Tuning a nanobody against a bacterial nucleotidyltransferase

The target is a nucleotidyltransferase from Pseudomonadota, or possibly one domain of it: MPAKSAPARNSHLRLRIAQVAAQLMAEHGIRDYGLAKRKAARQLGVTDSHVLPGNEEIDEALRDYHAIYRPDEHAQTLRAQREQALAVLEAFGQFSPLLTGAVLAGTASDHANIEIELYADASKEFEQFLVNQGVSFKVADRNGRHGYLIYSDPADVLVTVLPLSSLHAHSRGRADGVKRMNAEQLTQFLQGQS

The starting binder is a nanobody: EVQLQESGGGLVQAGGSLRLSCAASGRIPFIRSMGWFRQAPGKEREFVAEITKVLGTTYYADSVKGRFTISRDNAKNTVYLQMNSLKPEDTAVYYCAAITLLSDTPDYWGQGTQVTVSS

Predicted starting complex, target first:
Amino acid sequence: MPAKSAPARNSHLRLRIAQVAAQLMAEHGIRDYGLAKRKAARQLGVTDSHVLPGNEEIDEALRDYHAIYRPDEHAQTLRAQREQALAVLEAFGQFSPLLTGAVLAGTASDHANIEIELYADASKEFEQFLVNQGVSFKVADRNGRHGYLIYSDPADVLVTVLPLSSLHAHSRGRADGVKRMNAEQLTQFLQGQS
Amino acid sequence: EVQLQESGGGLVQAGGSLRLSCAASGRIPFIRSMGWFRQAPGKEREFVAEITKVLGTTYYADSVKGRFTISRDNAKNTVYLQMNSLKPEDTAVYYCAAITLLSDTPDYWGQGTQVTVSS
């Protein structure tokens, strides 16, 4: 009966403590990670030291905090994410890829994945392309859609493989109201910003 | 298989200029950007300048902004670093790099070219 561990619950609580610690560091000038996380845990009523975040988790939360409250730095990060996405769109060009998700919408955190939809009659065509190029990936299938997580820096790439029959409607943004851009559209969008 | 070859380093007086070139010997798959890094004796390698593959957006370290200019010739797979108003603290081995898009593909590095700025 050792049903004491709840990894998903502990992960959410650890994240919440990291977020509060980051806020304390950014707003109140606390530089000591140990002090910041102990104060954060006290504010949240948490007494279990096993759920305390590590320093890297607090650094990640601090970067997210700056994206919200340091808009010039957020705009620079978002621009970099969109330029990385453009490189991904070019690299996967044979599959007619489209950027979507938070990076396109401008709502991405510093740690958001770059979300790419691409089009092939079988997801194995894309998977074989990755294998042939020596690219490591993790299968990320969900909701009946074939997905691949591809490691990239600074942001990872989450690819969804969709039927070719949907490309026409998706490239014009009519199928489901979701915003999408191909490489040419994203290029024009980025060149229109200063 | 793919090699990056730097050229244009040398000895120059403070306030002088040098232009570095870096040519790639072949196709680099999944490239995000090309750039320059430098390493002074006893120091860690540091970022100098970068130019992105698709848009040609440039980024500079604060210590070189306004003095150094990165540019490229995509037809020749060549990137350049124009270094003006050189200071003795710019003395270093300068490395060309091709930064790859994917984490499991290692970046490509040149052998380095010495830049020495005398007082």

The site combines a target helix carrying E83, L86, A87, V88, E90 and A91, a second helical patch at T187 and L190, and the stretches around Q133 to S136 and Y151 to D153. The nanobody reaches it with all three binding loops, CDR1, CDR2 and CDR3. Numbering runs sequentially along each chain and follows no antibody scheme.

Every structure, gain, loss and tie described here is a computational estimate, with nothing measured. Each candidate makes substitutions in the incumbent, the best nanobody so far, and they carry forward only if it ranks higher.

Q: What does R32Q/T52Q/S103N do? In the starting nanobody, R32 in CDR1 hydrogen-bonds to the backbone of target D153, and T52 in CDR2 to target E83. S103 in CDR3 bonds to target Y151, S152 and D153.

A: The candidate ranks far lower, and its placement on the target is too uncertain to read contacts from. Changing the reach of three hydrogen-bonding side chains may leave them misaligned with their partners.

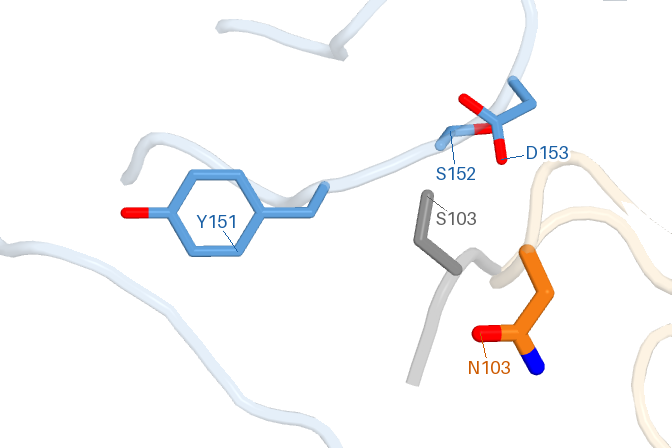
S103N overlaid on the incumbent's pose near target Y151, S152 and D153, with the old side chain gray, the new one orange and target residues blue. Each close-up shows one of several predicted models, with close polar atoms joined by dashes; the text goes by what most predictions agree on, which may be fewer bonds.

Q: How does S103N fare in R32L/Y59W/S103N? Leucine removes the polar group that R32 offers target D153, while Y59 in CDR2 only grazes target R79 and E83.

A: It underperforms badly in silico, with no reliable binding mode. Both candidates so far remove R32 and introduce N103, so either change could be responsible.

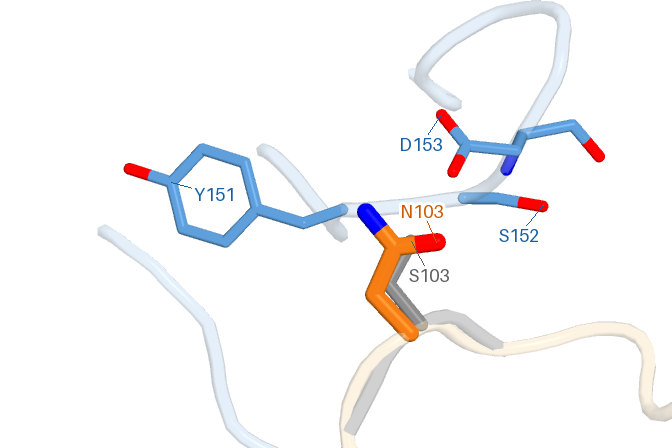
S103N beside target Y151, S152 and D153.

Q: What about R32L/T57S/S103N? This keeps Y59 and instead trims T57 in CDR2, which rests against target E83 and hydrogen-bonds to it.

A: The combination is predicted to be deleterious, though less severely, and again has no dependable pose. The milder loss suggests that, in this background, serine at 57 is easier to accommodate than tryptophan at 59.

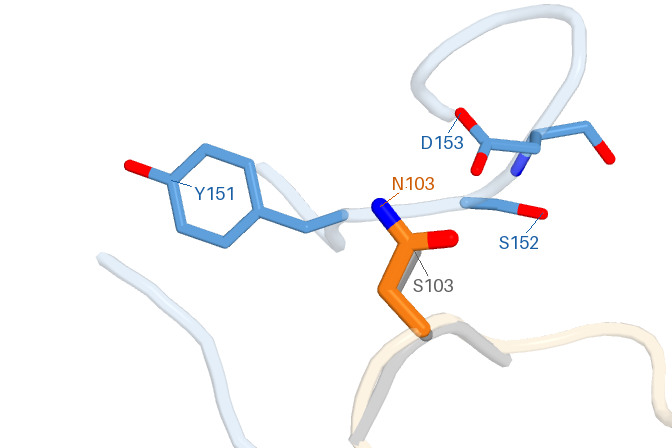
S103N with the target segment Y151, S152 and D153.

Q: What happens with V54Y/T57G/L102Y? V54 in CDR2 lies against target L86 and E90, T57 engages target E83, and L102 in CDR3 touches target V135.

A: This set is computed to be strongly unfavorable, and no clear complex emerges. The tyrosines may crowd spaces that suit smaller side chains, while glycine gives up a hydrogen bond and could loosen CDR2.

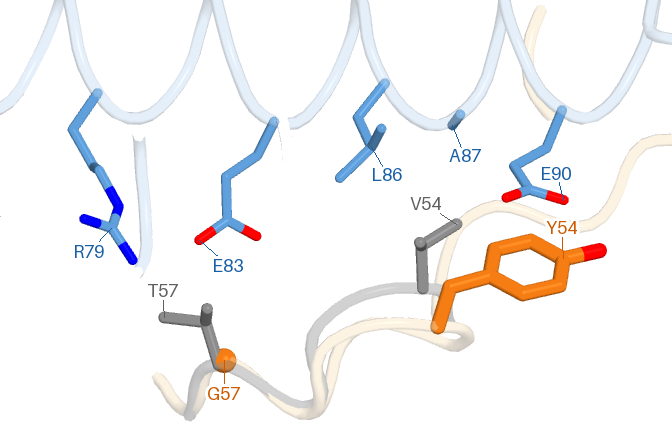
V54Y/T57G overlaid on the incumbent's pose near target E83, L86 and E90.

Q: How does F30V/L55R/S103L compare? F30 in CDR1 contacts target A91, F129 and Q133, and L55 in CDR2 nestles among target E83, L86, T187 and L190. S103 bonds to the target's Y151 to D153 segment.

A: A large drop in affinity is predicted, with the pose unresolved. Putting a charge into the partly nonpolar niche of L55 is a plausible cause, but so is losing the F30 ring or the S103 hydroxyl.

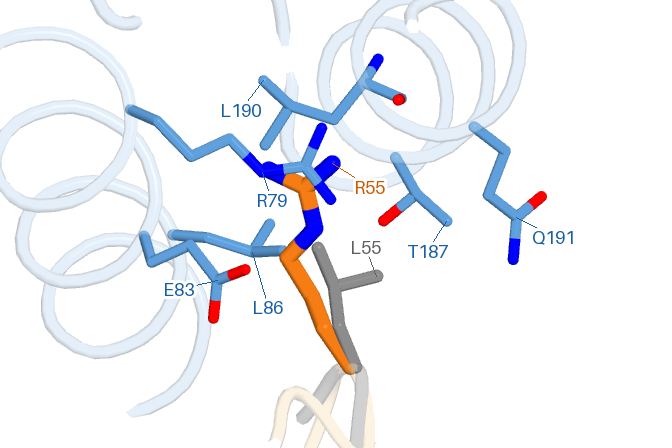
L55R overlaid on the incumbent's pose among target E83, L86, T187 and L190.

Q: What is the effect of P29I/D104R? P29 in CDR1 has no consistent target contact, whereas D104 in CDR3 hydrogen-bonds to both the backbone and side chain of target S136.

A: The pair ranks lower, so the starting design remains the incumbent. There is no trustworthy pose to inspect, but arginine may be too long to reproduce the aspartate's bonds.

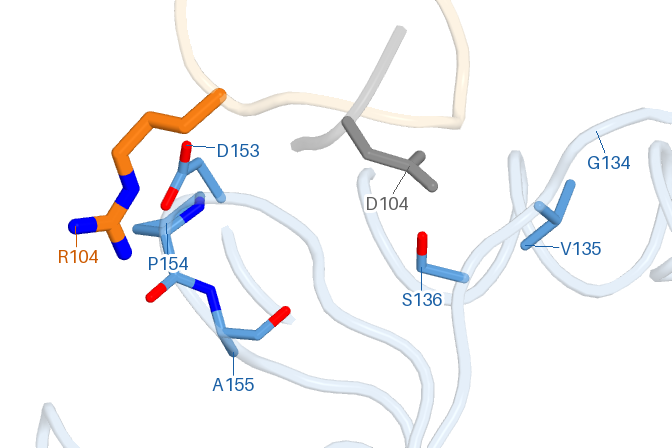
D104R overlaid on the incumbent's pose near target V135, S136 and D153.

Q: Where does T57N/L101F/D104Q land? T57 bonds to target E83 and D104 to target S136. L101 in CDR3 sits on target A87 and V88, with its backbone bonded to target S152.

A: It outperforms the starting design in silico and becomes the incumbent. F101 keeps the leucine's contacts, extends to target A91 and adds a backbone bond with target D153. N57 and Q104 preserve their predecessors' hydrogen bonds, and Q104 also touches target V135. Elsewhere, binder K53 gains a salt bridge to target E90, while F30 loses target F129 and V54 loses target E90. The aromatic ring probably covers the helix's small nonpolar residues more fully, although the three substitutions share the credit.

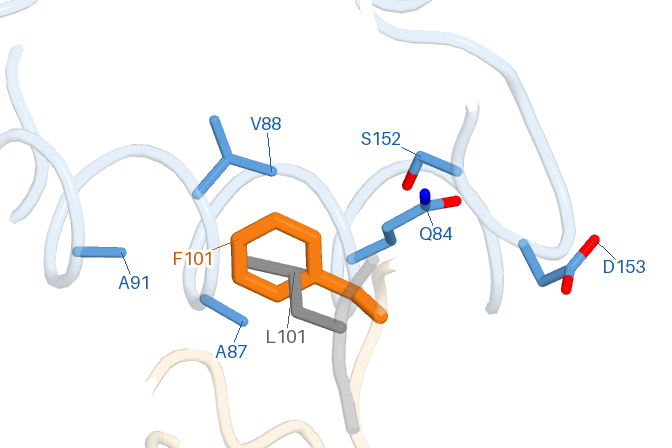
L101F beside target A87, V88, A91, S152 and D153.

Q: What does P29I/F30L do to CDR1? P29 still lacks a steady partner, and F30 now lies against target A91, Q133 and V135.

A: The pair is predicted to be beneficial and carries forward. The nanobody shifts on the target, with I29 touching target A91 and Q133, and L30 keeping target Q133 and V135. Binder R27 also reaches target Q133, while R32 loses its bond to target D153. F101 trades contacts with target A87 and S152 for packing against target F92 and a backbone bond to target Q84.

Two aliphatic side chains may fit this patch better than a proline and one large ring. P29I also appears in a lower-ranked candidate, so its company evidently matters.

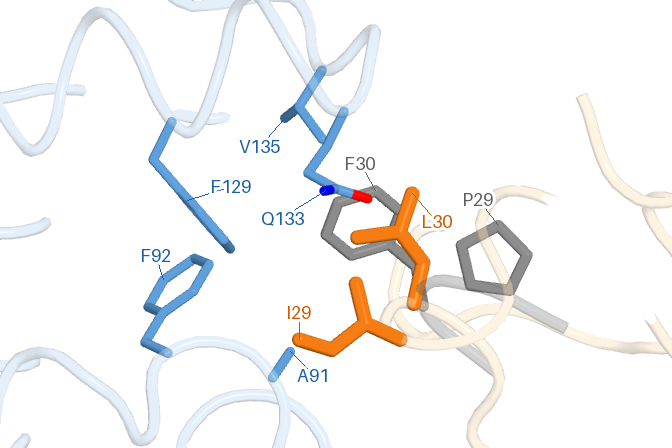
P29I/F30L near target A91, F92, Q133 and V135.

Q: What follows from T52S/V54S in CDR2? In the shifted pose, T52 has no persistent contact, and V54 touches target L86 and E90.

A: This candidate ranks higher and takes over as incumbent. S54 stays against target L86 and hydrogen-bonds to target E90, while S52 remains without a partner. R32 now meets target A87, and L55 regains target E83. A small hydroxyl likely suits the neighboring carboxylate better than valine's methyl groups do, though V54S is not tested alone.

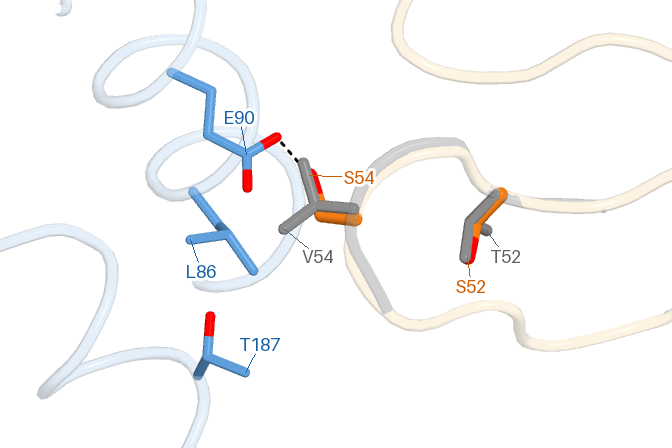
T52S/V54S near target L86, E90 and T187.

Q: How does R32K/Q104R perform? R32 rests on target A87, and Q104 now lies along target D153 and P154.

A: It is predicted to be neutral and is not kept. Both new residues retain those contacts, and R104 adds a salt bridge to target D153. The cost of pulling charged groups away from water may offset their attraction.

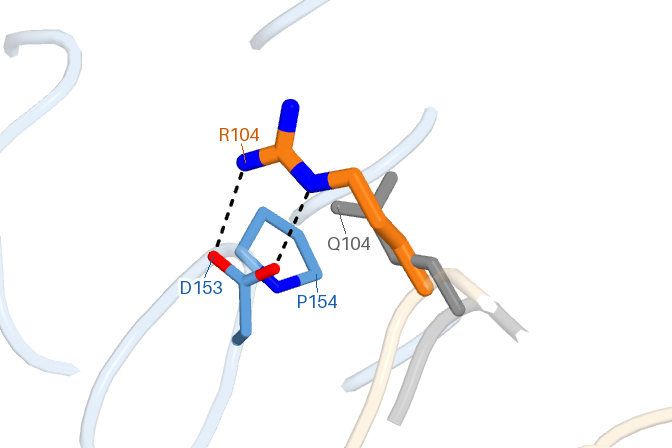
Q104R beside target D153 and P154.

Q: And L102G/Q104K? L102 now packs against target S152 and shares a backbone hydrogen bond with target D153, which Q104 also touches.

A: These substitutions are expected to reduce affinity sharply, and they yield no convincing pose. Glycine removes the leucine's packing and may make CDR3 too flexible to hold its backbone pairing, though lysine could contribute too.

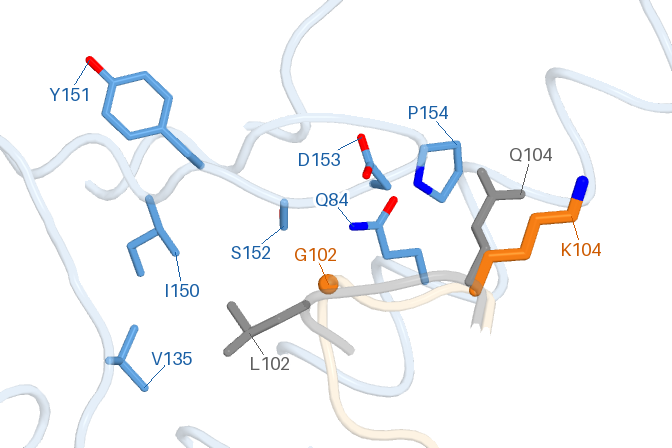
L102G/Q104K overlaid on the incumbent's pose near target S152, D153 and P154.

Q: What comes of I99T/Q104R? I99 in CDR3 makes no regular contact, while Q104 borders target D153 and P154.

A: The candidate ranks about level with the incumbent, which stays. T99 finds no partner, and R104 again forms its salt bridge to target D153 without an evident benefit.

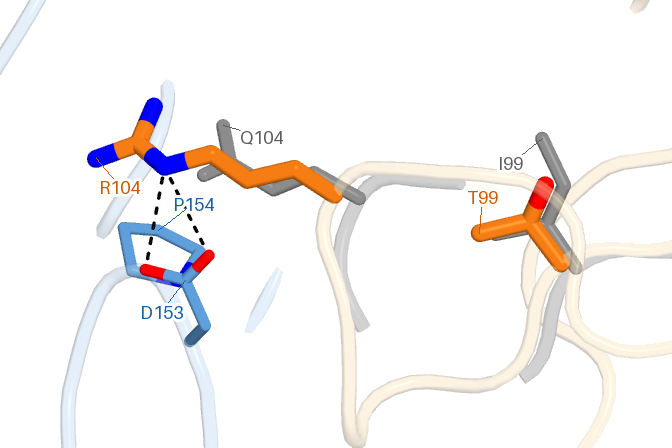
I99T/Q104R with target D153 and P154.

Q: What if the pairing is N57T/Q104R? N57 by now only brushes target R79 and E83, and threonine restores the starting residue. Q104 lies on target D153 and P154.

A: The computed result is roughly a tie, so neither is adopted. The pose shifts, T57 has no stable contact, and R104 makes both a salt bridge and a backbone hydrogen bond to target D153. The added bonds do not explain the unchanged ranking.

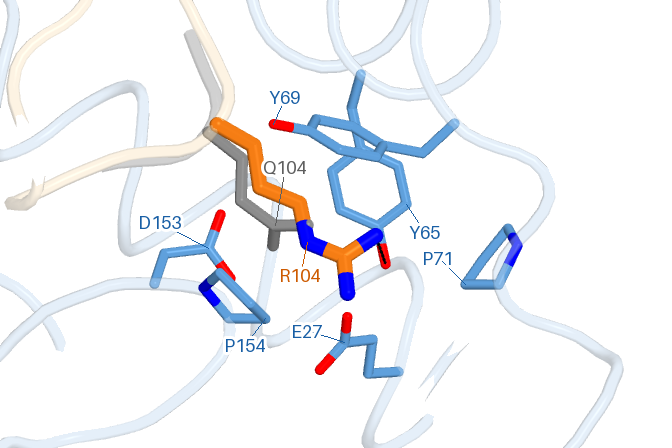
Q104R near target D153 and P154, with the incumbent overlaid on the candidate's pose.

Q: How about I28T/R32K/Q104R? I28 in CDR1 has no lasting contact, R32 touches target A87, and Q104 touches target D153 and P154.

A: Once more the predicted effect is neutral, and the incumbent stands. T28 stays uninvolved, K32 keeps target A87, R104 pairs with target D153, and N57 picks up a hydrogen bond to target E83. Extra polar contacts at these positions seem to count for little.

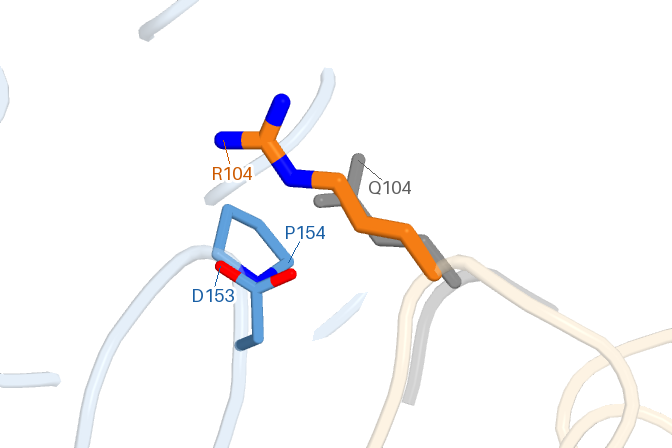
Q104R next to target D153 and P154.

Q: What does R32E/N57Y/F101L change? R32 sits on target A87, and N57 skims target R79 and E83. F101 packs against target V88, A91 and F92, with a backbone bond to target Q84.

A: It underperforms by a wide margin in silico and cannot be placed reliably. Leucine serves at 101 in the starting design, but the shifted pose may depend on the ring. Glutamate near an already acidic site and a bulky tyrosine at 57 are also suspects.

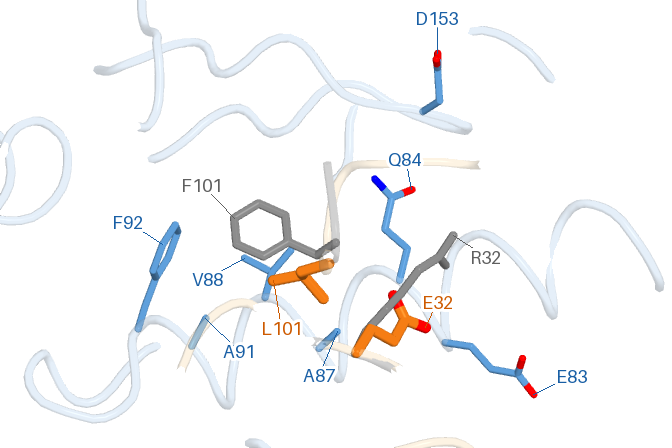
R32E/F101L overlaid on the incumbent's pose near target E83, A87, V88, F92 and D153.

Q: What is the result of F101H/L102R? F101 covers target V88, A91 and F92, and L102 lies along target S152 and D153.

A: The pair is computed to be highly unfavorable, leaving the binding geometry uncertain. Polar and charged side chains are probably poor replacements for the nonpolar pair that links the target's helix and loop.

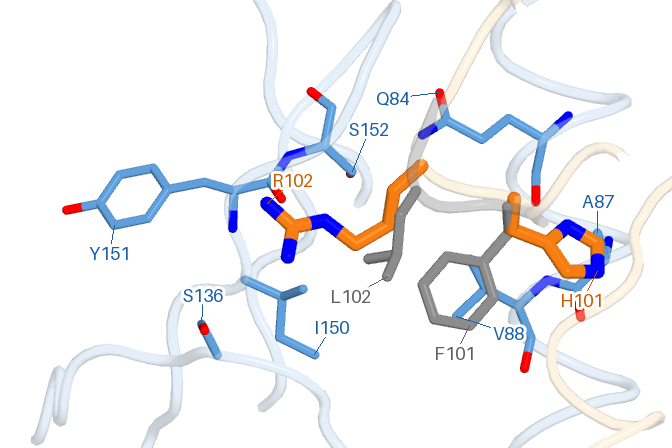
F101H/L102R overlaid on the incumbent's pose near target Q84, A87, V88 and S152.

Q: How does I29F/S54R/S103K fare? I29 contacts target A91 and Q133, S54 touches target L86 and bonds to target E90, and S103 now makes only glancing contact with target D153.

A: It ranks far lower, without a well-defined pose. All three side chains grow, so crowding may outweigh any attraction to the target's acidic residues. That would fit the earlier loss with tyrosine at 54, though neither candidate isolates the position.

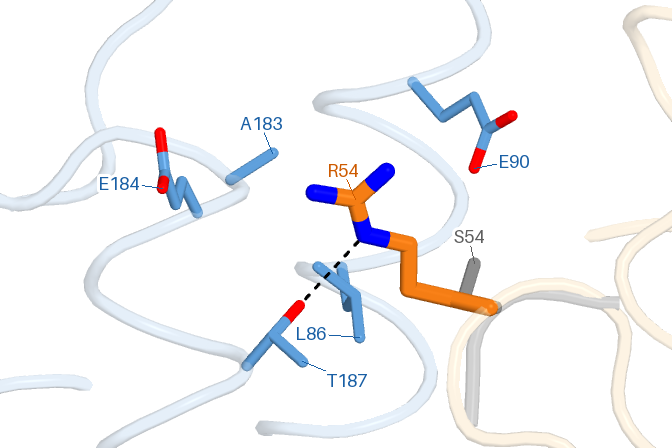
S54R near target L86, E90, E184 and T187.

The best design overall carries P29I/F30L/T52S/V54S/T57N/L101F/D104Q. It ranks far higher than the starting nanobody, and its interface is predicted with moderate confidence.

Its sequence is: EVQLQESGGGLVQAGGSLRLSCAASGRIILIRSMGWFRQAPGKEREFVAEISKSLGNTYYADSVKGRFTISRDNAKNTVYLQMNSLKPEDTAVYYCAAITFLSQTPDYWGQGTQVTVSS

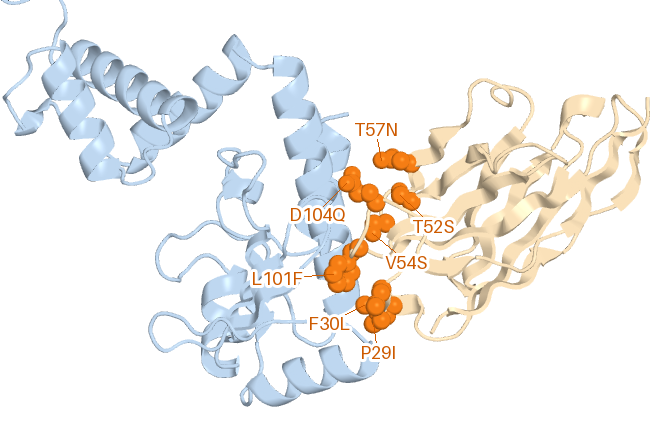
The whole final complex, with the target pale blue, the nanobody pale orange and side chains that differ from the start as orange spheres.

For this target, the predictions favor nonpolar packing from all three loops, supported by a few hydrogen bonds. In CDR3, that means phenylalanine at 101 over target V88, A91 and F92, and leucine at 102 with its backbone paired to target D153. In CDR1, they favor aliphatic residues at 29 and 30 against target A91, Q133 and V135, with R27 bonding to the backbone of target N132. In CDR2, they favor leucine at 55 among target L86, T187 and L190, and a small hydroxyl at 54 facing target E90.

There is more latitude at binder position 32, where arginine or lysine fits, and at 104, where glutamine or arginine fits the final pose and a salt bridge brings no predicted gain. The predictions argue against bulk at 54, charge at 55, polar replacements at 101 and 102, and glycine at 57 or 102. In the starting pose, they also disfavor disturbing the hydrogen bonds of S103. Because every candidate combines substitutions, these preferences for individual positions remain inferences.